Client: The target is a stress-response A/B barrel domain-containing protein from Pentapetalae, and the binder is a nanobody.
Target sequence: MGEFKHLAVVKFKDGAAVDEILKGLQDLISQVDTVKSFEWGQDLESHEMVRQGFTHVFTVTFGTKDEFDAYVAHPKHVEFSTVFLAAIEKVVVLDFHSISVKPTPAA
Starting nanobody: QVQLQESGGGLVQAGDSLRLSCAASGRTFSLKVVGWFRQAPGKEREFVAGIILSNGNTHYADFVKGRFTISRDNVKNTVYLQMNSLKPEDTAVYYCAAARSALWIVWELNYDYWGQGTQVTVSS

Folding the sequences together gives this model.
Amino acid sequence: MGEFKHLAVVKFKDGAAVDEILKGLQDLISQVDTVKSFEWGQDLESHEMVRQGFTHVFTVTFGTKDEFDAYVAHPKHVEFSTVFLAAIEKVVVLDFHSISVKPTPAA
Amino acid sequence: QVQLQESGGGLVQAGDSLRLSCAASGRTFSLKVVGWFRQAPGKEREFVAGIILSNGNTHYADFVKGRFTISRDNVKNTVYLQMNSLKPEDTAVYYCAAARSALWIVWELNYDYWGQGTQVTVSS
Repeated sequence: MGEFKHLAVVKFKDGAAVDEILKGLQDLISQVDTVKSFEWGQDLESHEMVRQGFTHVFTVTFGTKDEFDAYVAHPKHVEFSTVFLAAIEKVVVLDFHSISVKPTPAA
Repeated sequence: QVQLQESGGGLVQAGDSLRLSCAASGRTFSLKVVGWFRQAPGKEREFVAGIILSNGNTHYADFVKGRFTISRDNVKNTVYLQMNSLKPEDTAVYYCAAARSALWIVWELNYDYWGQGTQVTVSS
């Protein structure tokens, strides 16, 4: 099975302290050694109706689903999730094993 | 395919203690978290306490202030909420809830299964 991916697509509430949320998430990620990578971005190009109002995307990568399960159960994740959920208007979450079509060669 | 049944509610006086039970049956092996929520008349349902089944870690709403304790008995598939130093403000219907994901344990939409609720009434 490929790596396990946790994907969240988000619209933040008007006036949300987005920069503080992003810093808190980055701090959380740094405290969990099993996270293989973390990426985020803000939408630049999509037509509003196509993106359905969502603005931000977050991807966390783990080696296994068990590592993801431990991440969501981590006390720091639980603590952060309270702050995160208060700041979002809506979210879509997908959790999946990736299928690599053009895998990156090992370094 | 999971059923939750709360018990232990009732009428008590301020300062009393009460223990709620949540018995789970069915396909319980898929559950990751059990939580307690409450709803007072005219208010939205709110998170009270949760326990993550994989590691036993617990989380409490701020209003609990150390008065409530969530615990579990894996042999009986039962989760408890011990409520001490009860106040009239704790009067509500208390719901047991369970989820297949521990992603956001304070969020009621994370929970897949719900009990019918048990009334707790705290008189002055």
How does this starting design sit on the target?

Consultant: Every structure and every binding verdict we discuss is a model's prediction, not a measurement, so whether any of these designs really binds is unknown. In the model, the nanobody covers a largely greasy patch built from target helices and the neighbouring strands. CDR3 does most of the work. Its Leu103 sits against the target's His6, Val72 and Val93; Trp104 covers Ser81, Phe84, Leu85, Val91 and Val93; Ile105 rests on Val78; and Trp107 reaches Leu85 and Val91. CDR2 adds Ile52 against the target's Ala73 and His59 against Val78. CDR1 supplies the main charged contact: Lys32 forms a salt bridge with the target's Asp69, although the target's Lys65, also positive, lies close by. This design is the first reference.

Client: Start with CDR3. What does Leu103→Ile do, keeping the side chain greasy and about the same size?

Consultant: It is predicted to be damaging, so the reference stays. Leu103 touches the target's His6, Val72 and Val93, while Ile103 keeps the first two and loses Val93. The likely reason is shape: isoleucine branches closer to the backbone and seems to fill this spot less well.

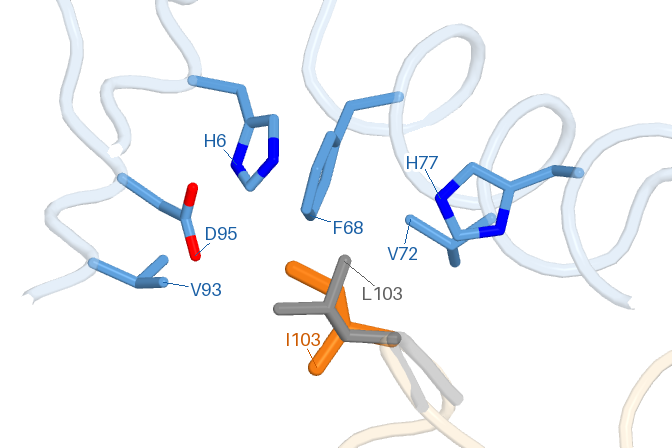
Close-up of Leu103→Ile with the target's His6, Phe68, Val72, His77, Val93 and Asp95; the old side chain is gray, the new one orange and the target's residues blue. The close-ups each come from a single predicted structure, whose polar contacts are dashed; the text counts only contacts that most of the models share.

Client: Next, a double variant: Asn55→Thr in CDR2 + Ile105→Val in CDR3.

Consultant: The pair is predicted to be tolerated, with binding about unchanged, and the reference is kept. Asn55 has only a marginal contact with the target's Ala73, and Thr55 has no steady one. Val105 still rests on the target's Val78, as Ile105 does. Valine is slightly smaller but equally greasy, which probably explains why that contact survives.

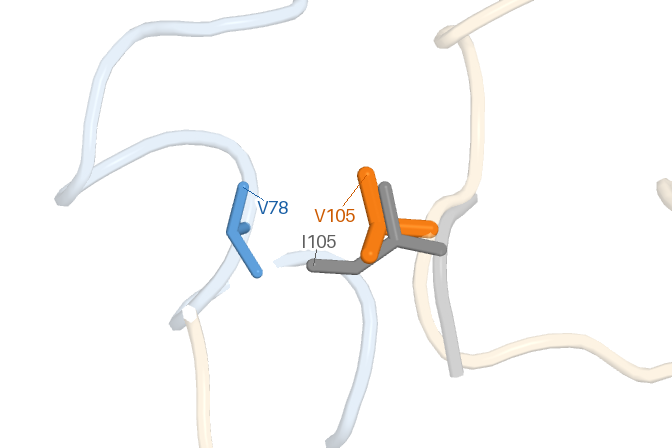
Close-up of Ile105→Val with the target's Val78.

Client: Back to position 103 in the reference. What about an aromatic ring there, Leu103→Phe?

Consultant: The modelled interface deteriorates, and leucine stays. The model finds no trustworthy placement for Phe103, so its contacts can't be compared with those Leu103 makes to the target's His6, Val72 and Val93. A plausible reading is that the ring is too bulky for a space that leucine fills well.

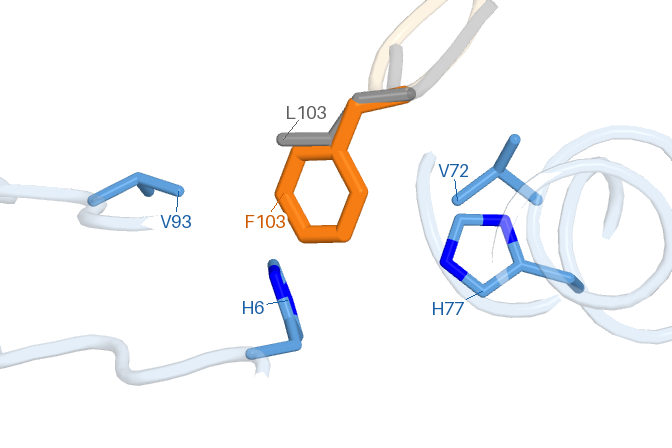
Close-up of Leu103→Phe with the target's His6, Val72, His77 and Val93.

Client: And that same phenylalanine in a triple variant, Lys32→Arg + Leu103→Phe + Val106→Gly?

Consultant: This variant is predicted to weaken binding by a large margin, so none of it is carried forward. In the reference, Lys32 pairs with the target's Asp69, Leu103 sits in its greasy contact, and Val106 only grazes Thr82 and Leu85. None of the three replacements is placed reliably. Phe103 alone is already unfavorable in the predictions, but how much arginine or glycine adds can't be separated here.

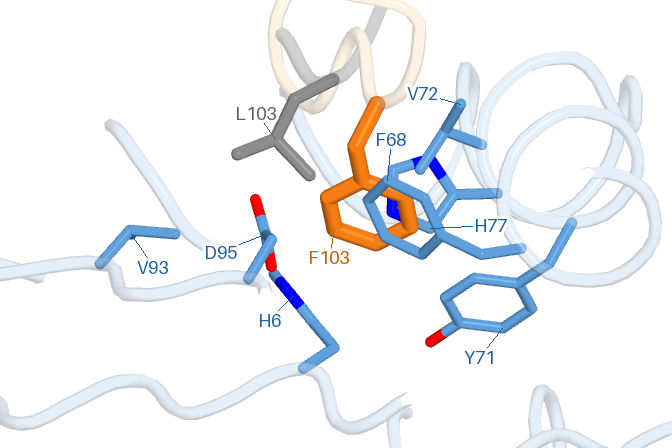
Close-up of Leu103→Phe, with the variant laid onto the earlier design's pose, and the target's His6, Phe68, Tyr71, Val72, His77, Val93 and Asp95.

Client: Now one change in each of two loops: Ile52→Val in CDR2 + Trp104→Leu in CDR3.

Consultant: Together they are predicted to be damaging, and the reference doesn't change. Ile52 rests on the target's Ala73, and Trp104 spreads over Ser81, Phe84, Leu85, Val91 and Val93. Neither new side chain has a dependable position in the model. Leucine is greasy but has no ring and much less surface than tryptophan, which may matter, though the variant doesn't show which substitution is at fault.

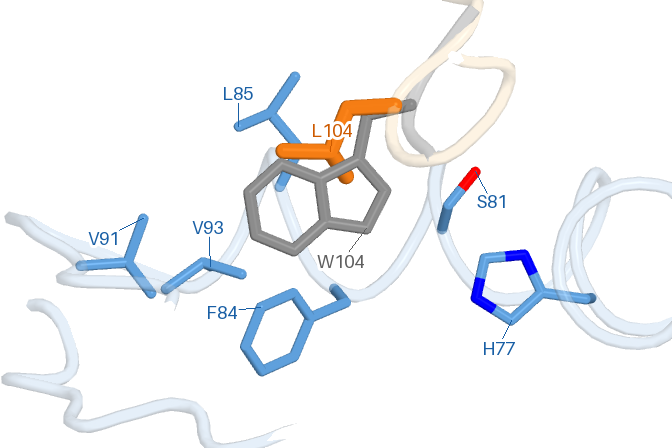
Close-up of Trp104→Leu with the target's His77, Ser81, Phe84, Leu85, Val91 and Val93.

Client: Asn57 is in CDR2. Suppose it turns greasy, Asn57→Ile?

Consultant: Predicted binding hardly moves, so the reference keeps its asparagine. Asn57 brushes the target's Ala73 and Pro75; Ile57 makes a firmer contact with Pro75. That greasy gain probably comes at the cost of asparagine's polar character, leaving little net benefit.

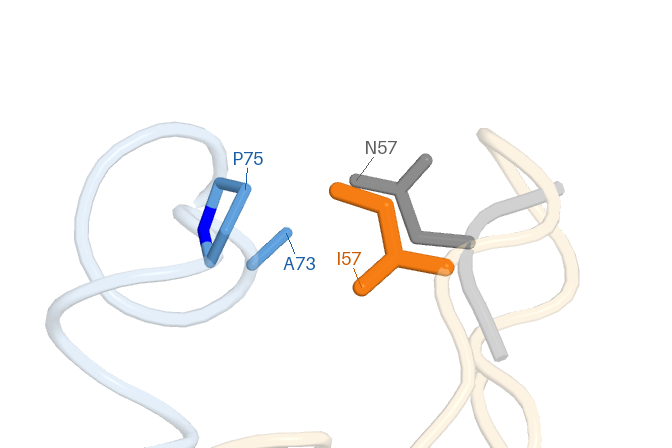
Close-up of Asn57→Ile with the target's Ala73 and Pro75.

Client: Here is a triple variant that adds greasy bulk: Ile52→Met + Ser54→Leu in CDR2, + Ala102→Val in CDR3.

Consultant: The modelled interface deteriorates, and all three substitutions are dropped. The contacts don't explain why. Met52 still rests on the target's Ala73, as Ile52 does, and Val102 makes a fuller contact with Val72 than Ala102 does. The only loss is small: Ser54 grazes Ala73, and Leu54 has no steady contact.

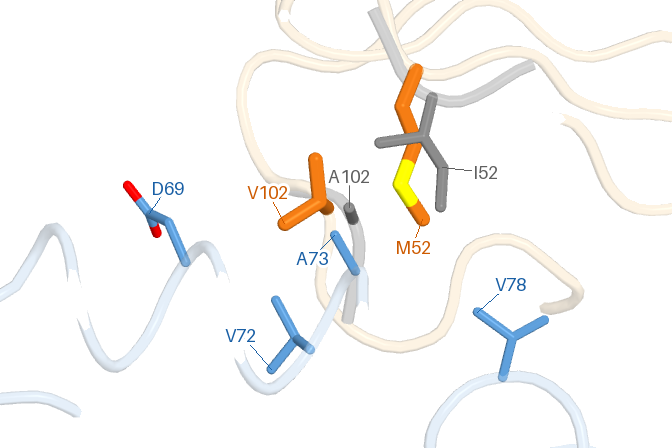
Close-up of Ile52→Met and Ala102→Val with the target's Asp69, Val72, Ala73 and Val78.

Client: Position 57 again, this time longer but still polar: Asn57→Gln.

Consultant: This one is tolerated too, with no real change predicted, and asparagine remains in the reference. The side chain of Gln57 forms a hydrogen bond to the backbone of the target's Ala73, where Asn57 has only weak contacts with Ala73 and Pro75. One added hydrogen bond is apparently not enough to shift the prediction, perhaps because glutamine offers little greasy surface to Pro75.

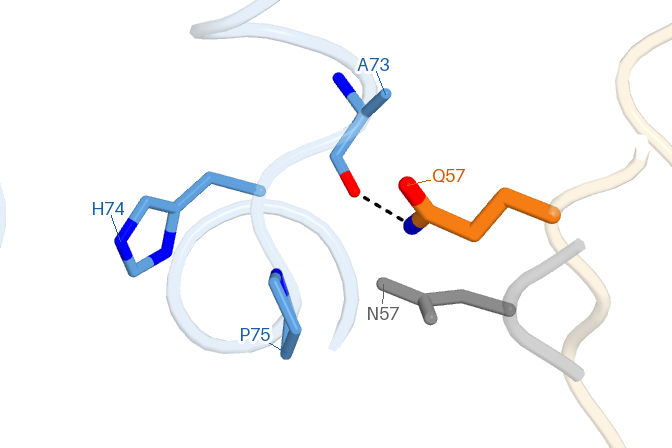
Close-up of Asn57→Gln with the target's Ala73, His74 and Pro75.

Client: What if charge goes into both loops, Asn57→Arg + Leu103→Asp?

Consultant: That is predicted to be severely damaging, and the reference stands. Neither Arg57 nor Asp103 settles into a reliable pose. Asp103 puts a negative charge where Leu103 meets the target's greasy Val72 and Val93, a poor chemical match and a likely contributor. The effect of Arg57 can't be told apart from it.

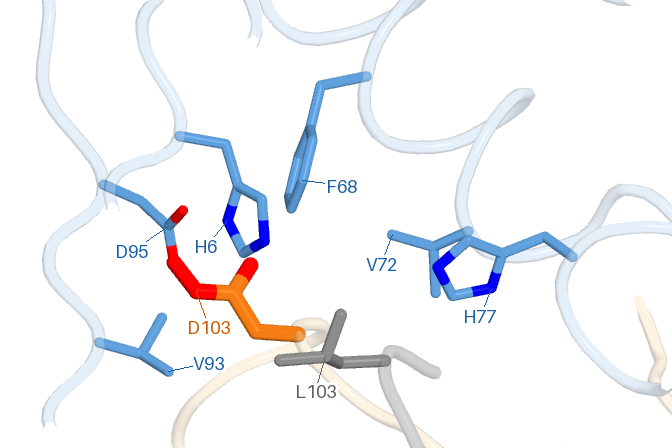
Close-up of Leu103→Asp with the target's His6, Phe68, Val72, His77, Val93 and Asp95.

Client: Now a variant touching all three loops: Lys32→Val + Ile52→Pro + Leu103→Ile.

Consultant: It is predicted to weaken binding, so nothing is carried forward. The reference has Lys32 paired with the target's Asp69, Ile52 on Ala73, and Leu103 against His6, Val72 and Val93. The model can't place any of the replacements with confidence. Ile103 is unfavorable by itself in the predictions, while valine at 32 and proline at 52 remain untested alone.

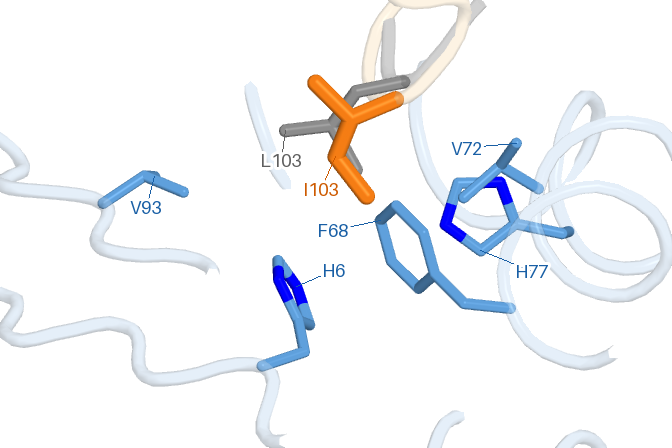
Close-up of Leu103→Ile with the target's His6, Phe68, Val72, His77 and Val93.

Client: Then isolate CDR1. What happens with Lys32→Ile alone?

Consultant: The substitution is predicted to be damaging, and lysine is retained. Ile32 has no dependable pose, but one thing is certain from its chemistry: an uncharged side chain can't form the salt bridge that Lys32 makes with the target's Asp69. Losing that pairing is the likely cause, even though removing lysine also relieves the crowding of like charge near the target's Lys65.

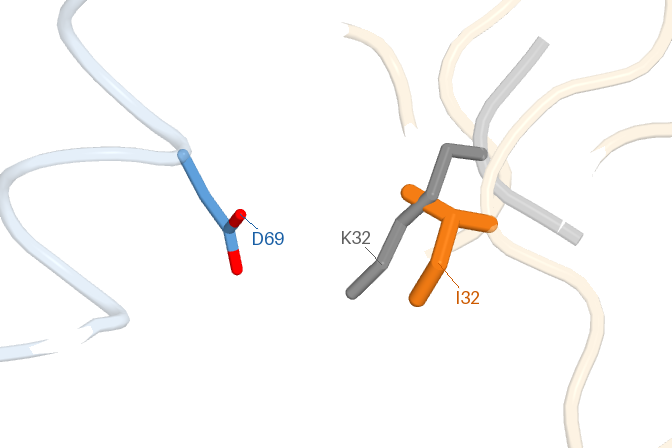
Close-up of Lys32→Ile with the target's Asp69.

Client: Next, Gly56→Asp in CDR2 + Val106→Thr + Asn110→Thr in CDR3.

Consultant: This variant is predicted to be advantageous and becomes the new reference, carrying Asp56, Thr106 and Thr110 forward. The contacts don't show why. Positions 56 and 110 have no steady contact with the target before or after, and Thr106 grazes Thr82 and Leu85 just as Val106 does. The credit has to stay with the trio, since no variant separates them.

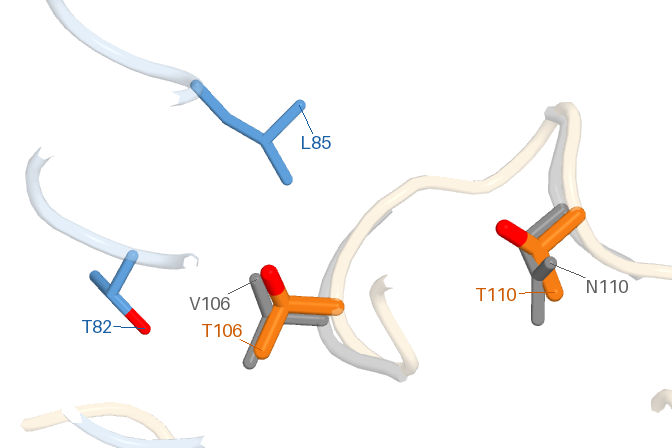
Close-up of Val106→Thr and Asn110→Thr with the target's Thr82 and Leu85.

Client: On that new reference, consider three CDR3 changes: Trp104→Phe + Thr106→Ala + Leu109→Gly.

Consultant: Predicted binding stays about level, so the reference is unchanged. Phe104 keeps the target's Ser81, Phe84 and Leu85 but gives up Val91 and Val93, and Trp107 loses its own contact with Val91. Ala106 drops the light touch on Thr82 and Leu85, and position 109 has no steady contact either way. On the other side of the ledger, Asn57 now rests on Pro75. Phenylalanine is still a broad greasy ring, which may be why much of the contact at 104 persists.

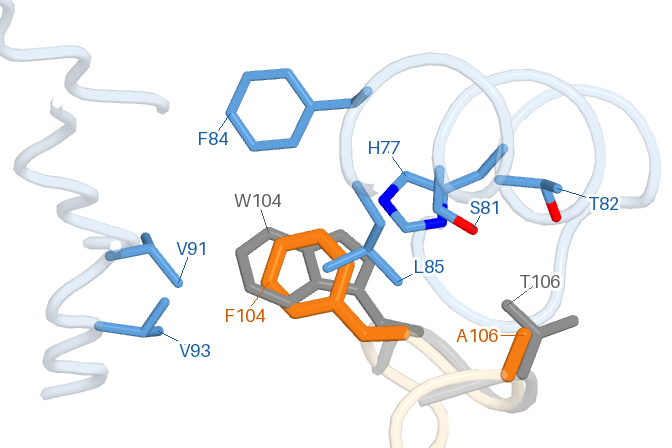
Close-up of Trp104→Phe and Thr106→Ala with the target's His77, Ser81, Thr82, Phe84, Leu85, Val91 and Val93.

Client: Trp104 can also become a different aromatic. What about Val33→Ala in CDR1 + Trp104→Tyr?

Consultant: The modelled interface improves, and both substitutions enter the reference. Tyr104 holds the target's Ser81, Phe84, Leu85 and Val93, losing only Val91 from tryptophan's set, while Asn57 gains a contact with Pro75. Position 33 has no steady contact with the target in either form. Tyrosine keeps an aromatic face and adds a polar hydroxyl, which may suit a patch that mixes greasy residues with Ser81. Still, the two changes arrive together, so the gain can't be assigned to tyrosine alone.

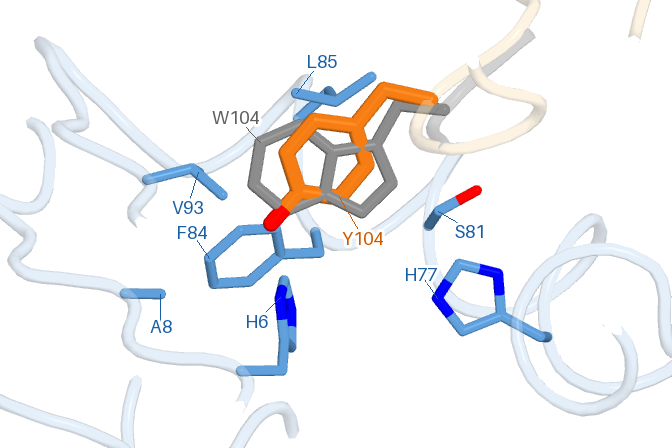
Close-up of Trp104→Tyr with the target's His6, Ala8, His77, Ser81, Phe84, Leu85 and Val93.

Client: With Tyr104 now in the reference, take Ile52→Leu + Leu103→Tyr + Tyr104→Asp.

Consultant: Binding is predicted to weaken greatly, and the reference holds. The variant alters the side chain on the target's Ala73 and both neighbours at the centre of CDR3, and the model places none of the new ones reliably. Asp104 swaps a broad ring for a small negative charge facing Phe84, Leu85 and Val93, so it is a reasonable suspect, but the other two may contribute.

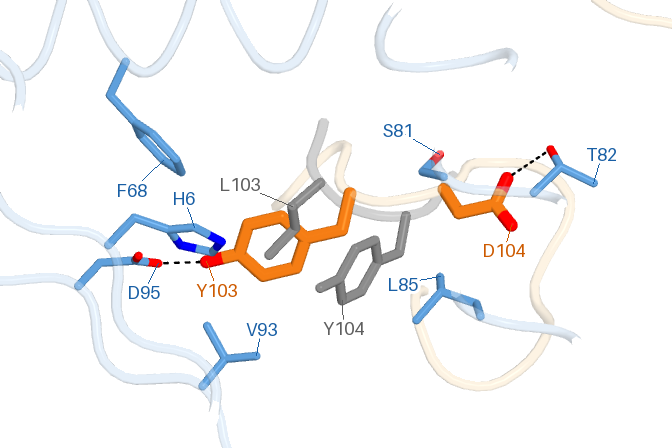
Close-up of Leu103→Tyr and Tyr104→Asp with the target's His6, Phe68, Ser81, Thr82, Leu85, Val93 and Asp95.

Client: Another triple: Ile52→Ala + Asn55→Arg in CDR2, + Ala102→Asn in CDR3.

Consultant: This is predicted to be heavily damaging, and none of it is kept. Ala52 loses the contact with the target's Ala73. In the current reference, the side chain of Asn55 hydrogen-bonds to the backbone of Ala73; Arg55 only grazes Asp66 and Ala70. Asn102 lightly touches Asp69, Val72 and Ala73. Elsewhere, Lys32 loses its salt bridge with Asp69, and His59 loses a hydrogen bond to Thr82. There are gains as well: Asn57 moves from Pro75 to Ala73, Tyr104 reaches His77, and Thr106 hydrogen-bonds to Thr82. They evidently don't compensate. Alanine's small size probably accounts for the lost contact at 52, but not necessarily for the whole result.

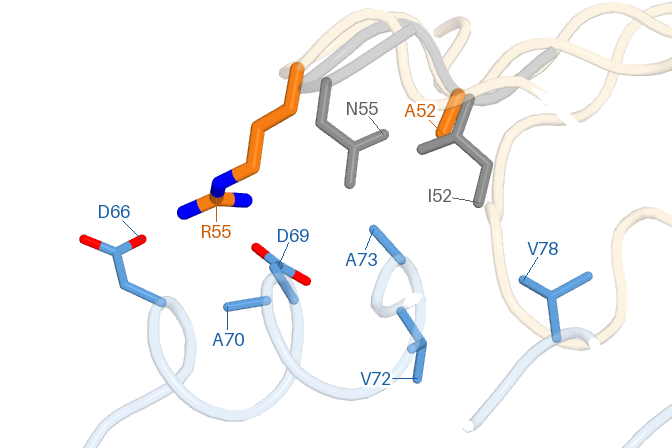
Close-up of Ile52→Ala and Asn55→Arg with the target's Asp66, Asp69, Ala70, Val72, Ala73 and Val78.

Client: What about Asn57→Asp + Tyr104→Phe + Ile105→Thr?

Consultant: The modelled interface deteriorates sharply, and the reference is retained. Asp57 has only a faint contact with the target's Pro75, where Asn57 has a firm one. Phe104 keeps Ser81, Phe84 and Leu85 but loses Val93, and Thr105 no longer holds Val78. The whole pose shifts, and His59 again loses its hydrogen bond to Thr82. Threonine is more polar than isoleucine, a plausible reason for the weaker hold on Val78, but the overall drop belongs to the combination.

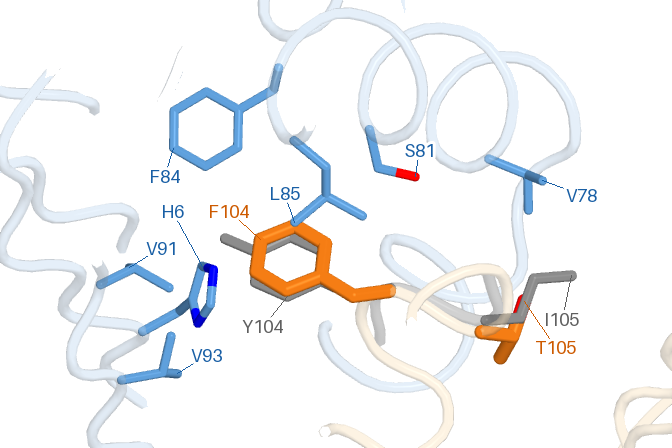
Close-up of Tyr104→Phe and Ile105→Thr with the target's His6, Val78, Ser81, Phe84, Leu85, Val91 and Val93.

Client: Position 57 once more, with a single change: Asn57→Tyr.

Consultant: It is predicted to strengthen binding, and Tyr57 joins the reference. Asn57 rests on the target's Pro75; Tyr57 keeps that contact, adds Val78 and forms a hydrogen bond to Glu79. Tyr104 also picks up a contact with His77. Because this is a lone substitution, the predicted gain belongs to it. The likely reason is that tyrosine offers greasy surface and a polar group together, whereas isoleucine and glutamine, both neutral here in an earlier reference, each supply mainly one.

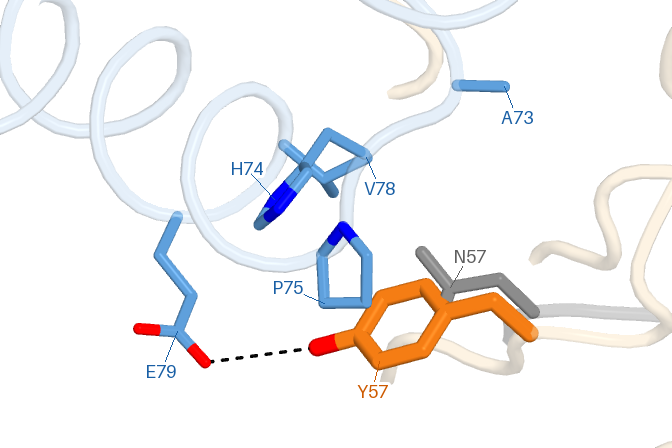
Close-up of Asn57→Tyr with the target's Ala73, His74, Pro75, Val78 and Glu79.

Client: And on top of that, Ser54→Gln in CDR2 + Ala102→Tyr in CDR3?

Consultant: The pair is predicted to be strongly damaging, so the reference keeps Ser54 and Ala102. The contact list alone would suggest otherwise: Gln54 grazes the target's Asp69 as well as Ala73, and Tyr102 rests on Asp69, Val72 and Ala73, where Ala102 barely reaches Val72. Crowding by the much larger tyrosine is possible, but the contacts don't demonstrate it.

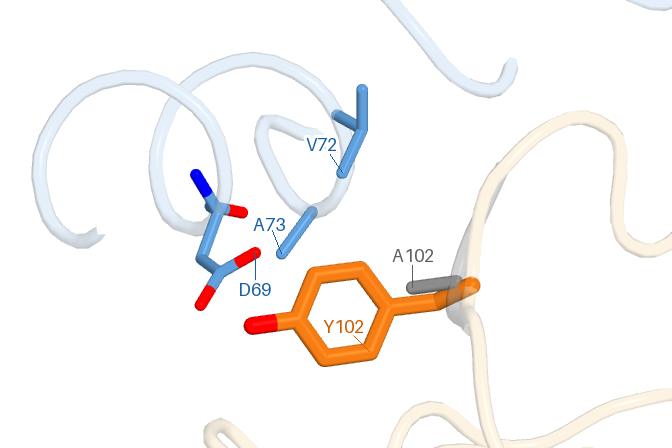
Close-up of Ala102→Tyr with the target's Asp69, Val72 and Ala73.

Client: Which design is the overall best, then, and what does it carry?

Consultant: The last reference, the one with Tyr57, is the best of the set. It combines Val33→Ala + Gly56→Asp + Asn57→Tyr + Trp104→Tyr + Val106→Thr + Asn110→Thr, and its predicted binding is far better than the starting design's. Confidence in the modelled interface is only moderate.
Final nanobody: QVQLQESGGGLVQAGDSLRLSCAASGRTFSLKAVGWFRQAPGKEREFVAGIILSNDYTHYADFVKGRFTISRDNVKNTVYLQMNSLKPEDTAVYYCAAARSALYITWELTYDYWGQGTQVTVSS

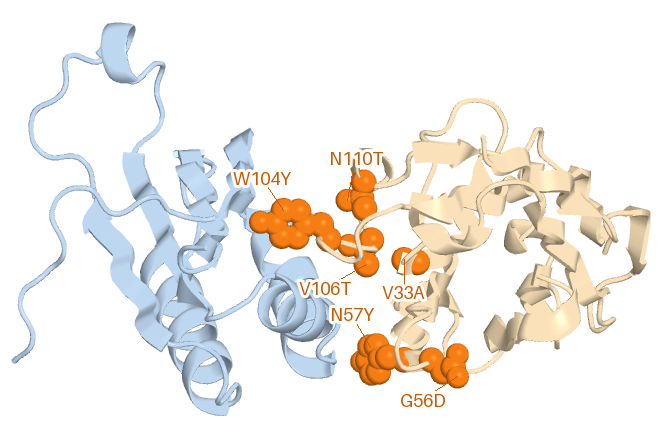
The whole final complex, with the target in pale blue, the binder in pale orange and the side chains that differ from the start as orange spheres.

Client: What does this target want from a binder?

Consultant: The predictions favor a greasy, aromatic-rich CDR3 centre, supported by CDR2 and anchored by one positive charge in CDR1. At 103, they favor leucine against the target's His6, Val72 and Val93. Isoleucine and phenylalanine are each unfavorable alone, and aspartate and tyrosine appear only in variants that fare far worse. At 104, they favor a broad aromatic over Ser81, Phe84 and Leu85. Tyrosine arrives with a gain and phenylalanine is tolerated in one combination, while leucine and aspartate occur only in losing ones. At 105, a greasy side chain suits Val78: valine is tolerated alongside another change, whereas threonine loses the contact.

In CDR2, position 57 gives the clearest lesson: tyrosine, which can both cover Pro75 and Val78 and hydrogen-bond to Glu79, is predicted to help by itself. Isoleucine at 52 is worth keeping against Ala73, though every replacement there is tested only in company. In CDR1, lysine at 32 is favored for its salt bridge with Asp69, and isoleucine alone is damaging.

What to avoid is charge in the greasy centre and, more tentatively, extra bulk at 102, where valine, asparagine and tyrosine all appear in losing combinations. More contacts don't guarantee a better prediction, as Tyr102 shows. Nor does every gain come from a visible contact: the trio at 56, 106 and 110 is predicted to help for reasons the model's contacts leave open.